Editing an antibody Fv against a Fusobacterium SH3b domain-containing protein

The surface covered by the starting antibody lay mostly on the strands of a Fusobacterium SH3b domain-containing protein, where exposed leucines and aromatic rings mingled with acidic side chains. Every structure and binding effect described here was predicted by computation, not measured.

Target sequence: MKKILMFMMFLILSLTSLAERFVVSSKDGYANLRKEATTNSKVIMKVDNSTQITLLFKNGDWYYVEIFKNNPLLYAEGYIHKSQLELHPETYVVFSKDGYANLRRGTTINSEILDVLDNGEYVTKLDEVGEWYRVEYAAFDGGYIHKSQLKKYTK

Starting design: VH: QVQLVQSGGEVKKPGASVKVSCKASGYNLRDLDLSWVRQAPGQGLEWMGWIKGGRRRANYEQKFQGRVTMTTDTSTGTAYMELRSLTSDDTAVYYCARTRGFYSGGHYAYMLLVWGQGTTVTVSS VL: DIQLTQSPDSLAVSLGERATINCKSSQSLFNSNLGINSLAWYQQKPGQPPKLLIYWASNRRSGVPDRFSGSGSGTDFTLTISSLQAEDVAVYYCQQGLTPILTFGGGTKVDIK

Binder residues are marked HC (heavy chain) or LC (light chain), and unmarked residues belong to the target. Numbering is sequential along each chain. At the start, CDR-H3 and the light chain covered F68, L73, L74 and Y75, while heavy-chain arginines paired with E66, E77 and D115.

1. The complex bearing HC Y103->N / LC I36->K / LC Y55->F was likely far looser than the starting one. LC I36 had rested on L73, LC Y55 had hydrogen-bonded to the Y75 backbone, and HC Y103 had grazed D141. Removing a bonding hydroxyl and putting a charge beside a leucine may both have hurt, but the variant could not be placed reliably.

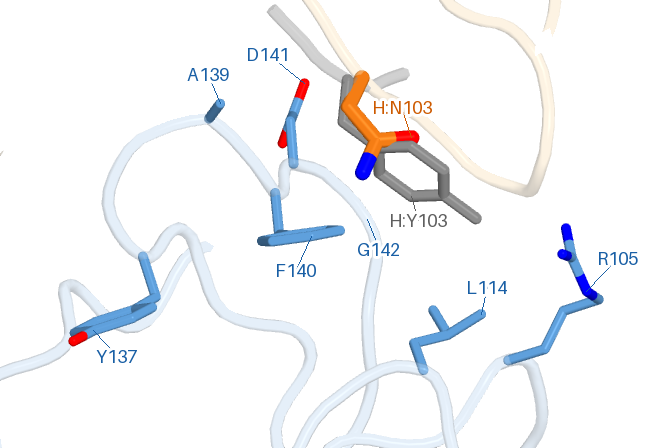
HC Y103->N near R105, F140 and D141, with the old side chain gray, the new one orange and target residues blue. Each close-up shows one of several predicted models, with close polar atoms joined by dashes; the discussion ignores those that don't recur across predictions.

2. In the model, HC N28->H / HC D31->I / LC P100->D appeared to leave the antibody better at binding, and this became the working design. Both new CDR-H1 side chains settled against L56, which their predecessors had only brushed, suggesting a benefit from covering this leucine. The pose shifted and HC Y103 reached F140, while LC D100 made no lasting contact.

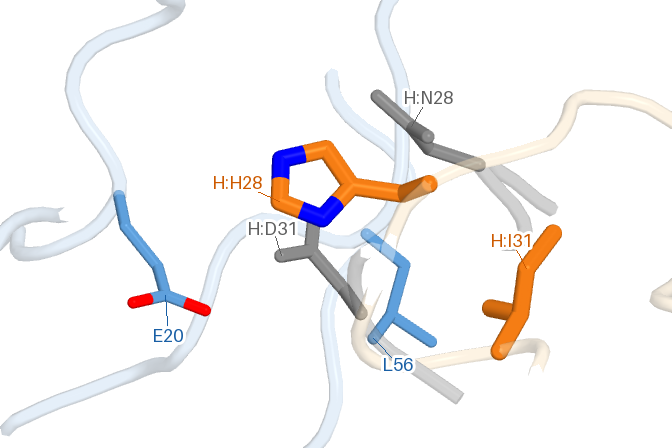
HC N28->H / HC D31->I near E20 and L56, with the old binder superposed on the new pose.

3. Following HC R100->G / HC L113->I / LC I36->L, the complex was predicted to be less stable, and the working design stood. The two conservative swaps kept their contacts with Y75 and L73. Glycine gave up the salt bridge to E66 and offered nothing in its place, a plausible cause, although LC N59 also lost its bond to the L73 backbone.

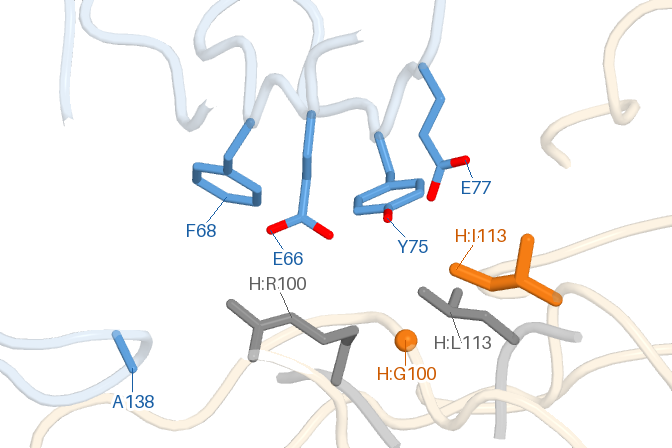
HC L113->I / HC R100->G near E66, F68 and Y75.

4. The HC G54->S / HC R100->L / LC L98->Y variant's affinity was estimated to be close to that of the working design, which was retained. HC L100 traded the E66 salt bridge for contact with F68 and Y75, so nonpolar packing may have compensated. HC S54 only skimmed V116 and E121, and LC Y98 found no steady partner.

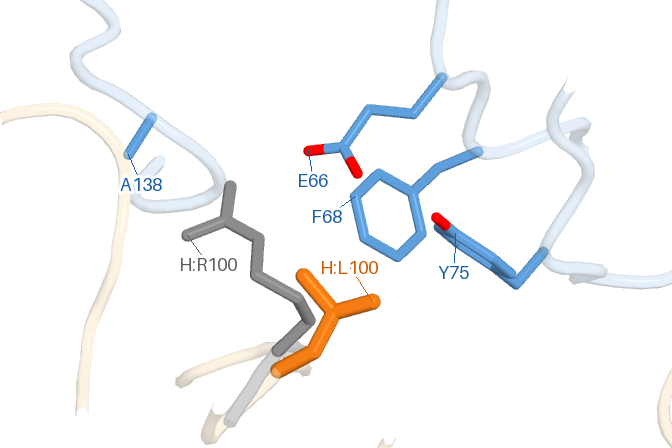
HC R100->L near E66, F68 and Y75.

5. For HC G54->V / LC Y55->Q / LC W56->L, the predicted consequence was weaker binding, and the edits were dropped. The light-chain rings had together covered F68, L73, L74 and Y75, whereas their replacements held little beyond L73. In the shifted pose HC V54 met F140, apparently too little to repay the lost aromatic surface.

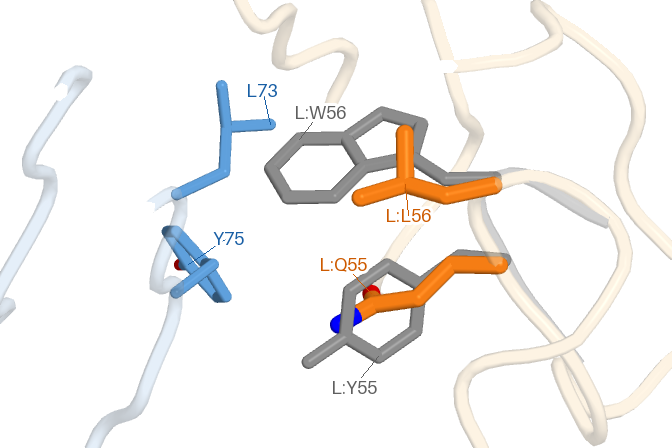
LC W56->L / LC Y55->Q near L73 and Y75, with the old binder superposed on the new pose.

6. Carrying HC R30->Y / HC R55->K / HC L113->E, the modelled complex appeared far less stable than the working design. HC R30 had hydrogen-bonded to Y137, HC R55 had paired with D115, and HC L113 had lain against Y75. Pressing a carboxylate onto that ring could be costly, but no dependable structure emerged to show which edit mattered.

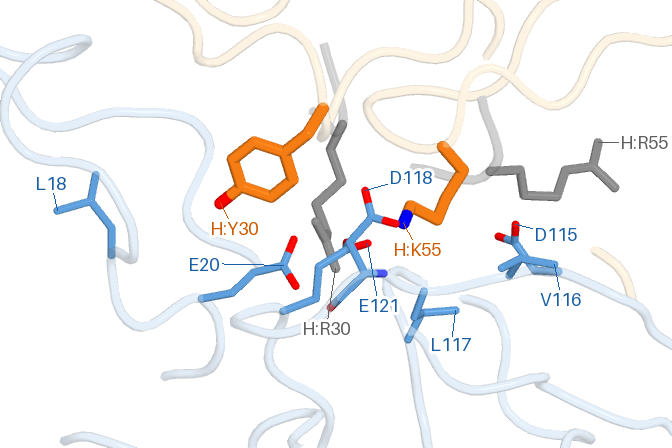
HC R30->Y / HC R55->K near D115 and E121, with the variant superposed on the earlier pose.

7. The complex bearing HC Y27->L / HC R98->I / LC Y55->W was likely far looser than with the working design, and its geometry was uncertain. Isoleucine could not replace the salt bridges from HC R98 to E66 and E77, and tryptophan may have fitted poorly where the framework residue LC Y55 had met L74 and Y75. HC Y27 had only grazed L56.

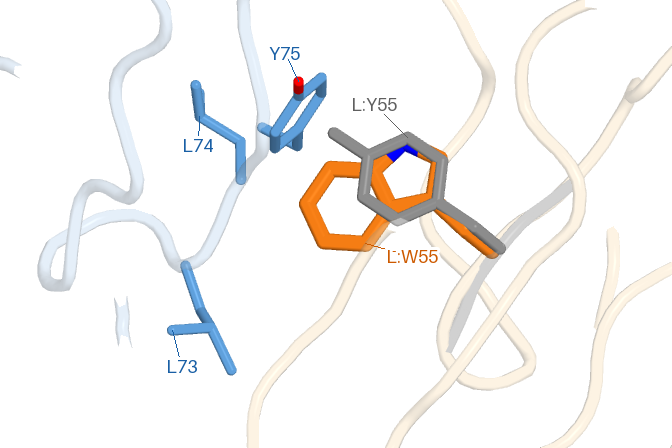
LC Y55->W near L73, L74 and Y75, with the variant superposed on the earlier pose.

8. In the model, HC R30->D / HC G54->D / HC R56->M appeared to leave the antibody far worse at binding. HC D30 lost the arginine's hold on Y137, the pose shifted, and HC Y103 let go of R105 and F140. The edits also made the binder more negative near D118, which probably suited this acidic region badly.

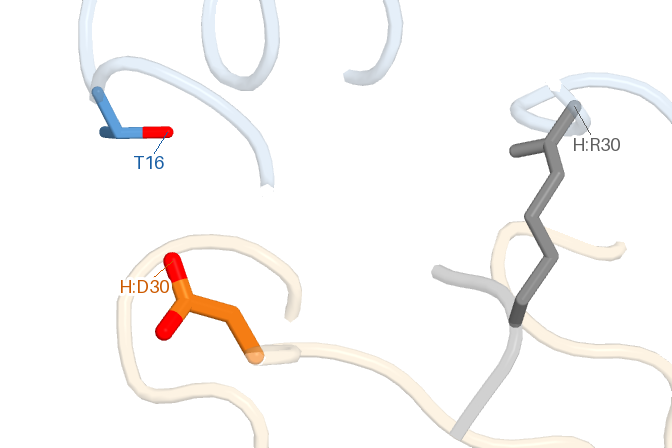
HC R30->D near T16, with the old binder superposed on the new pose.

9. Following HC G54->R / HC R100->L / HC G106->D, the complex was computed to be less stable than the working design. HC R54 gained salt bridges to E20 and E121 and a hydrogen bond to Y137. However, HC L100 lacked the E66 bridge, HC M111 left Y75, and HC D106 had no steady partner. These mixed changes did not clearly explain the result.

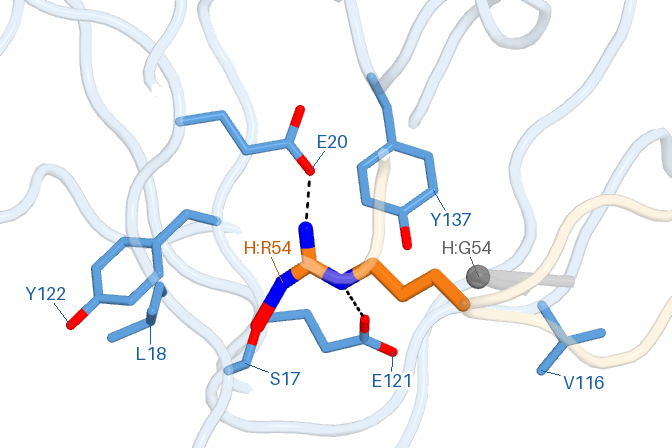
HC G54->R near E20, E121 and Y137.

10. The HC I31->D / HC G54->S / HC R100->L variant's affinity was estimated to be lower than that of the working design. HC D31 bonded to the A19 backbone instead of covering L56. Because the other two edits had been tolerated in trial 4, albeit alongside a light-chain change, losing the isoleucine was the likeliest cause.

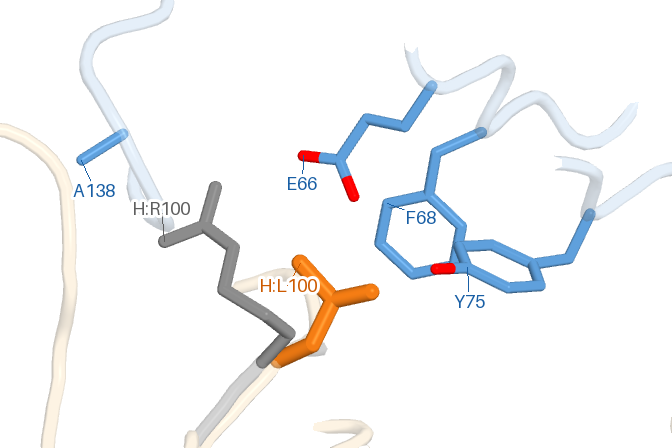
HC R100->L near E66, Y75 and A138.

11. For HC G26->K / HC D33->N / LC L34->E, the predicted consequence was stronger binding, and all three entered the working design. HC K26 lay against F57, HC N33 against F140 and LC E34 against L73, where contact had been faint or absent. As the pose shifted, HC Y27 engaged L56, F57 and E77. These gains apparently outweighed some lost CDR-H3 packing.

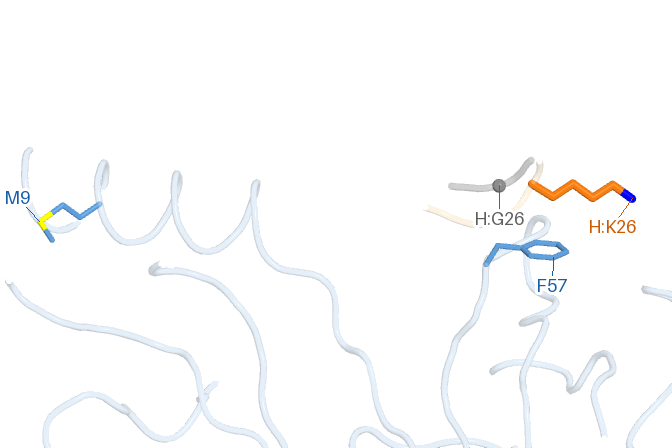
HC G26->K near M9 and F57.

12. Carrying HC L32->Y / HC R57->M / HC L113->Y, the modelled complex appeared less stable than the new working design. The tyrosines added packing with L56 and E77, but HC M57 surrendered a salt bridge to E112 and a hydrogen bond to the I113 backbone. The pose moved and HC Y27 lost its bond to E77, so polar losses may have exceeded the packing gained.

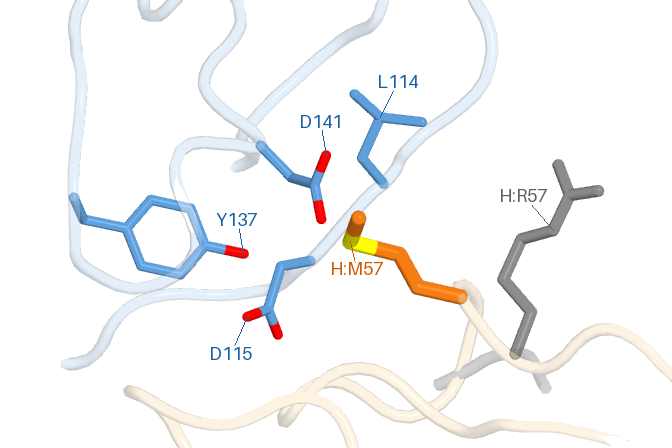
HC R57->M near L114 and D115, with the old binder superposed on the new pose.

13. The complex bearing HC N33->D / HC R100->L / LC E34->F was likely looser than with the working design. HC D33 brought a negative charge close to D141, and HC L100 lost the arginine's bonds to E66 and the A139 backbone. Either could have outweighed the new contact between LC F34 and F140.

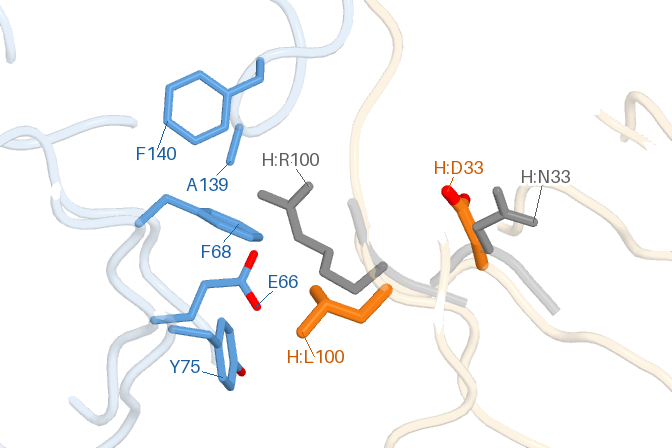
HC R100->L / HC N33->D near E66, A139 and F140.

14. In the model, HC R30->E / HC K52->R / LC N31->H appeared to leave the antibody better at binding, and the edits were carried forward. HC E30 rested on L18, HC R52 stayed on F140, and LC H31 made no lasting contact. With a salt bridge from HC R56 to D118 also lost, the contacts offered no clear explanation.

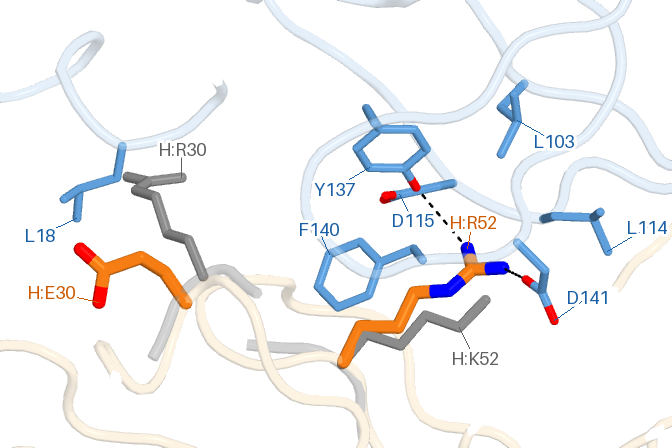
HC K52->R / HC R30->E near L18, F140 and D141.

15. Following HC R52->K / HC Y103->M / HC L112->I, the complex was predicted to be more stable, giving a new working design. The restored HC K52 kept F140 and paired with D141. Where tyrosine had made only glancing contact, flexible HC M103 fitted against G143 and Y144 and bonded through its backbone to R134. HC I31 gained a backbone bond to A139, while HC I112 had no steady partner. The benefit may have been shared.

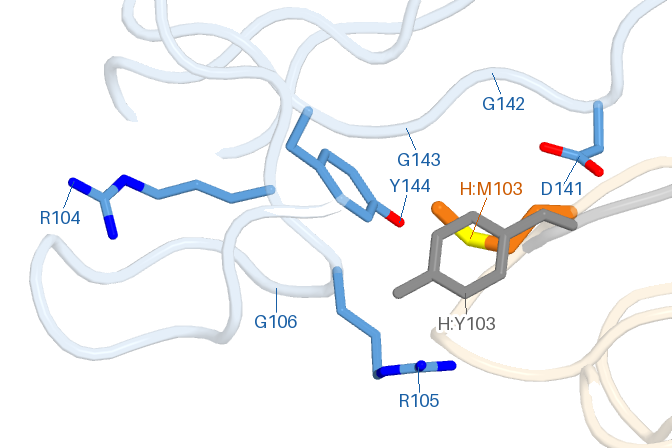
HC Y103->M near D141, G143 and Y144.

16. The HC K26->G / HC I31->D / HC M103->F variant's affinity was estimated to be lower than that of the working design. HC F103 touched more of the target than methionine had, but CDR-H1 loosened its hold on F57, and HC D31 lost the isoleucine's packing and its backbone bond to A139. Those losses probably dominated, consistent with trial 10.

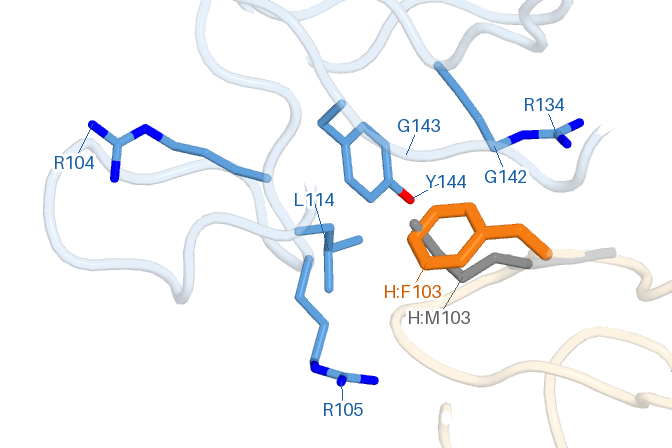
HC M103->F near R105, R134 and Y144.

The best design came from trial 15 and was predicted to bind far better than the start. It carried HC G26->K / HC N28->H / HC R30->E / HC D31->I / HC D33->N / HC Y103->M / HC L112->I / LC L34->E / LC P100->D.

Final design: VH: QVQLVQSGGEVKKPGASVKVSCKASKYHLEILNLSWVRQAPGQGLEWMGWIKGGRRRANYEQKFQGRVTMTTDTSTGTAYMELRSLTSDDTAVYYCARTRGFMSGGHYAYMILVWGQGTTVTVSS VL: DIQLTQSPDSLAVSLGERATINCKSSQSLFHSNEGINSLAWYQQKPGQPPKLLIYWASNRRSGVPDRFSGSGSGTDFTLTISSLQAEDVAVYYCQQGLTDILTFGGGTKVDIK

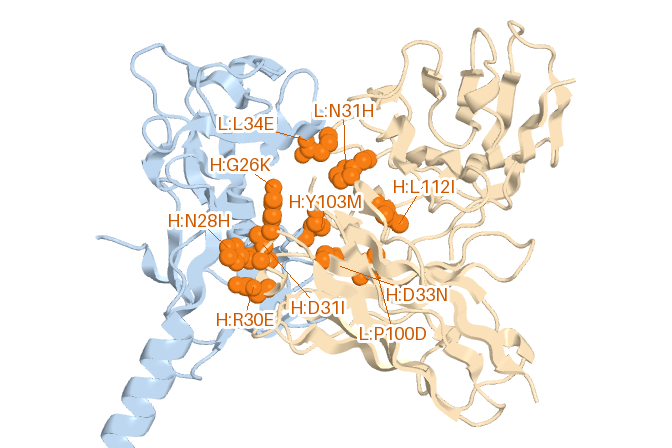
The final complex, with the target pale blue, the binder pale orange and side chains that differ from the start as orange spheres.

The predictions favored nonpolar cover for two patches. Around F68, L73, L74 and Y75, this came from aromatic LC Y55, LC W56 and HC F102, supported by LC I36, HC M111 and HC L113. Around L56 and F57, it came from HC I31, the ring of HC Y27 and the long side chain of HC K26. They also favored positive charge facing the target's acids: HC R98 at E66 and E77, HC R55 at D115 and E121, and HC K52 at D141. HC R100 paired with E66 too, though leucine was tolerated there in one combination. HC R57 held the I113 backbone, and HC M103 extended the interface to Y144.

The predictions disfavored variants that replaced the light-chain aromatics, removed HC R98, or placed acids at HC positions 31, 33 or 113. Since edits always came in groups, each of these preferences remained an inference, and added contacts alone did not guarantee stronger predicted binding.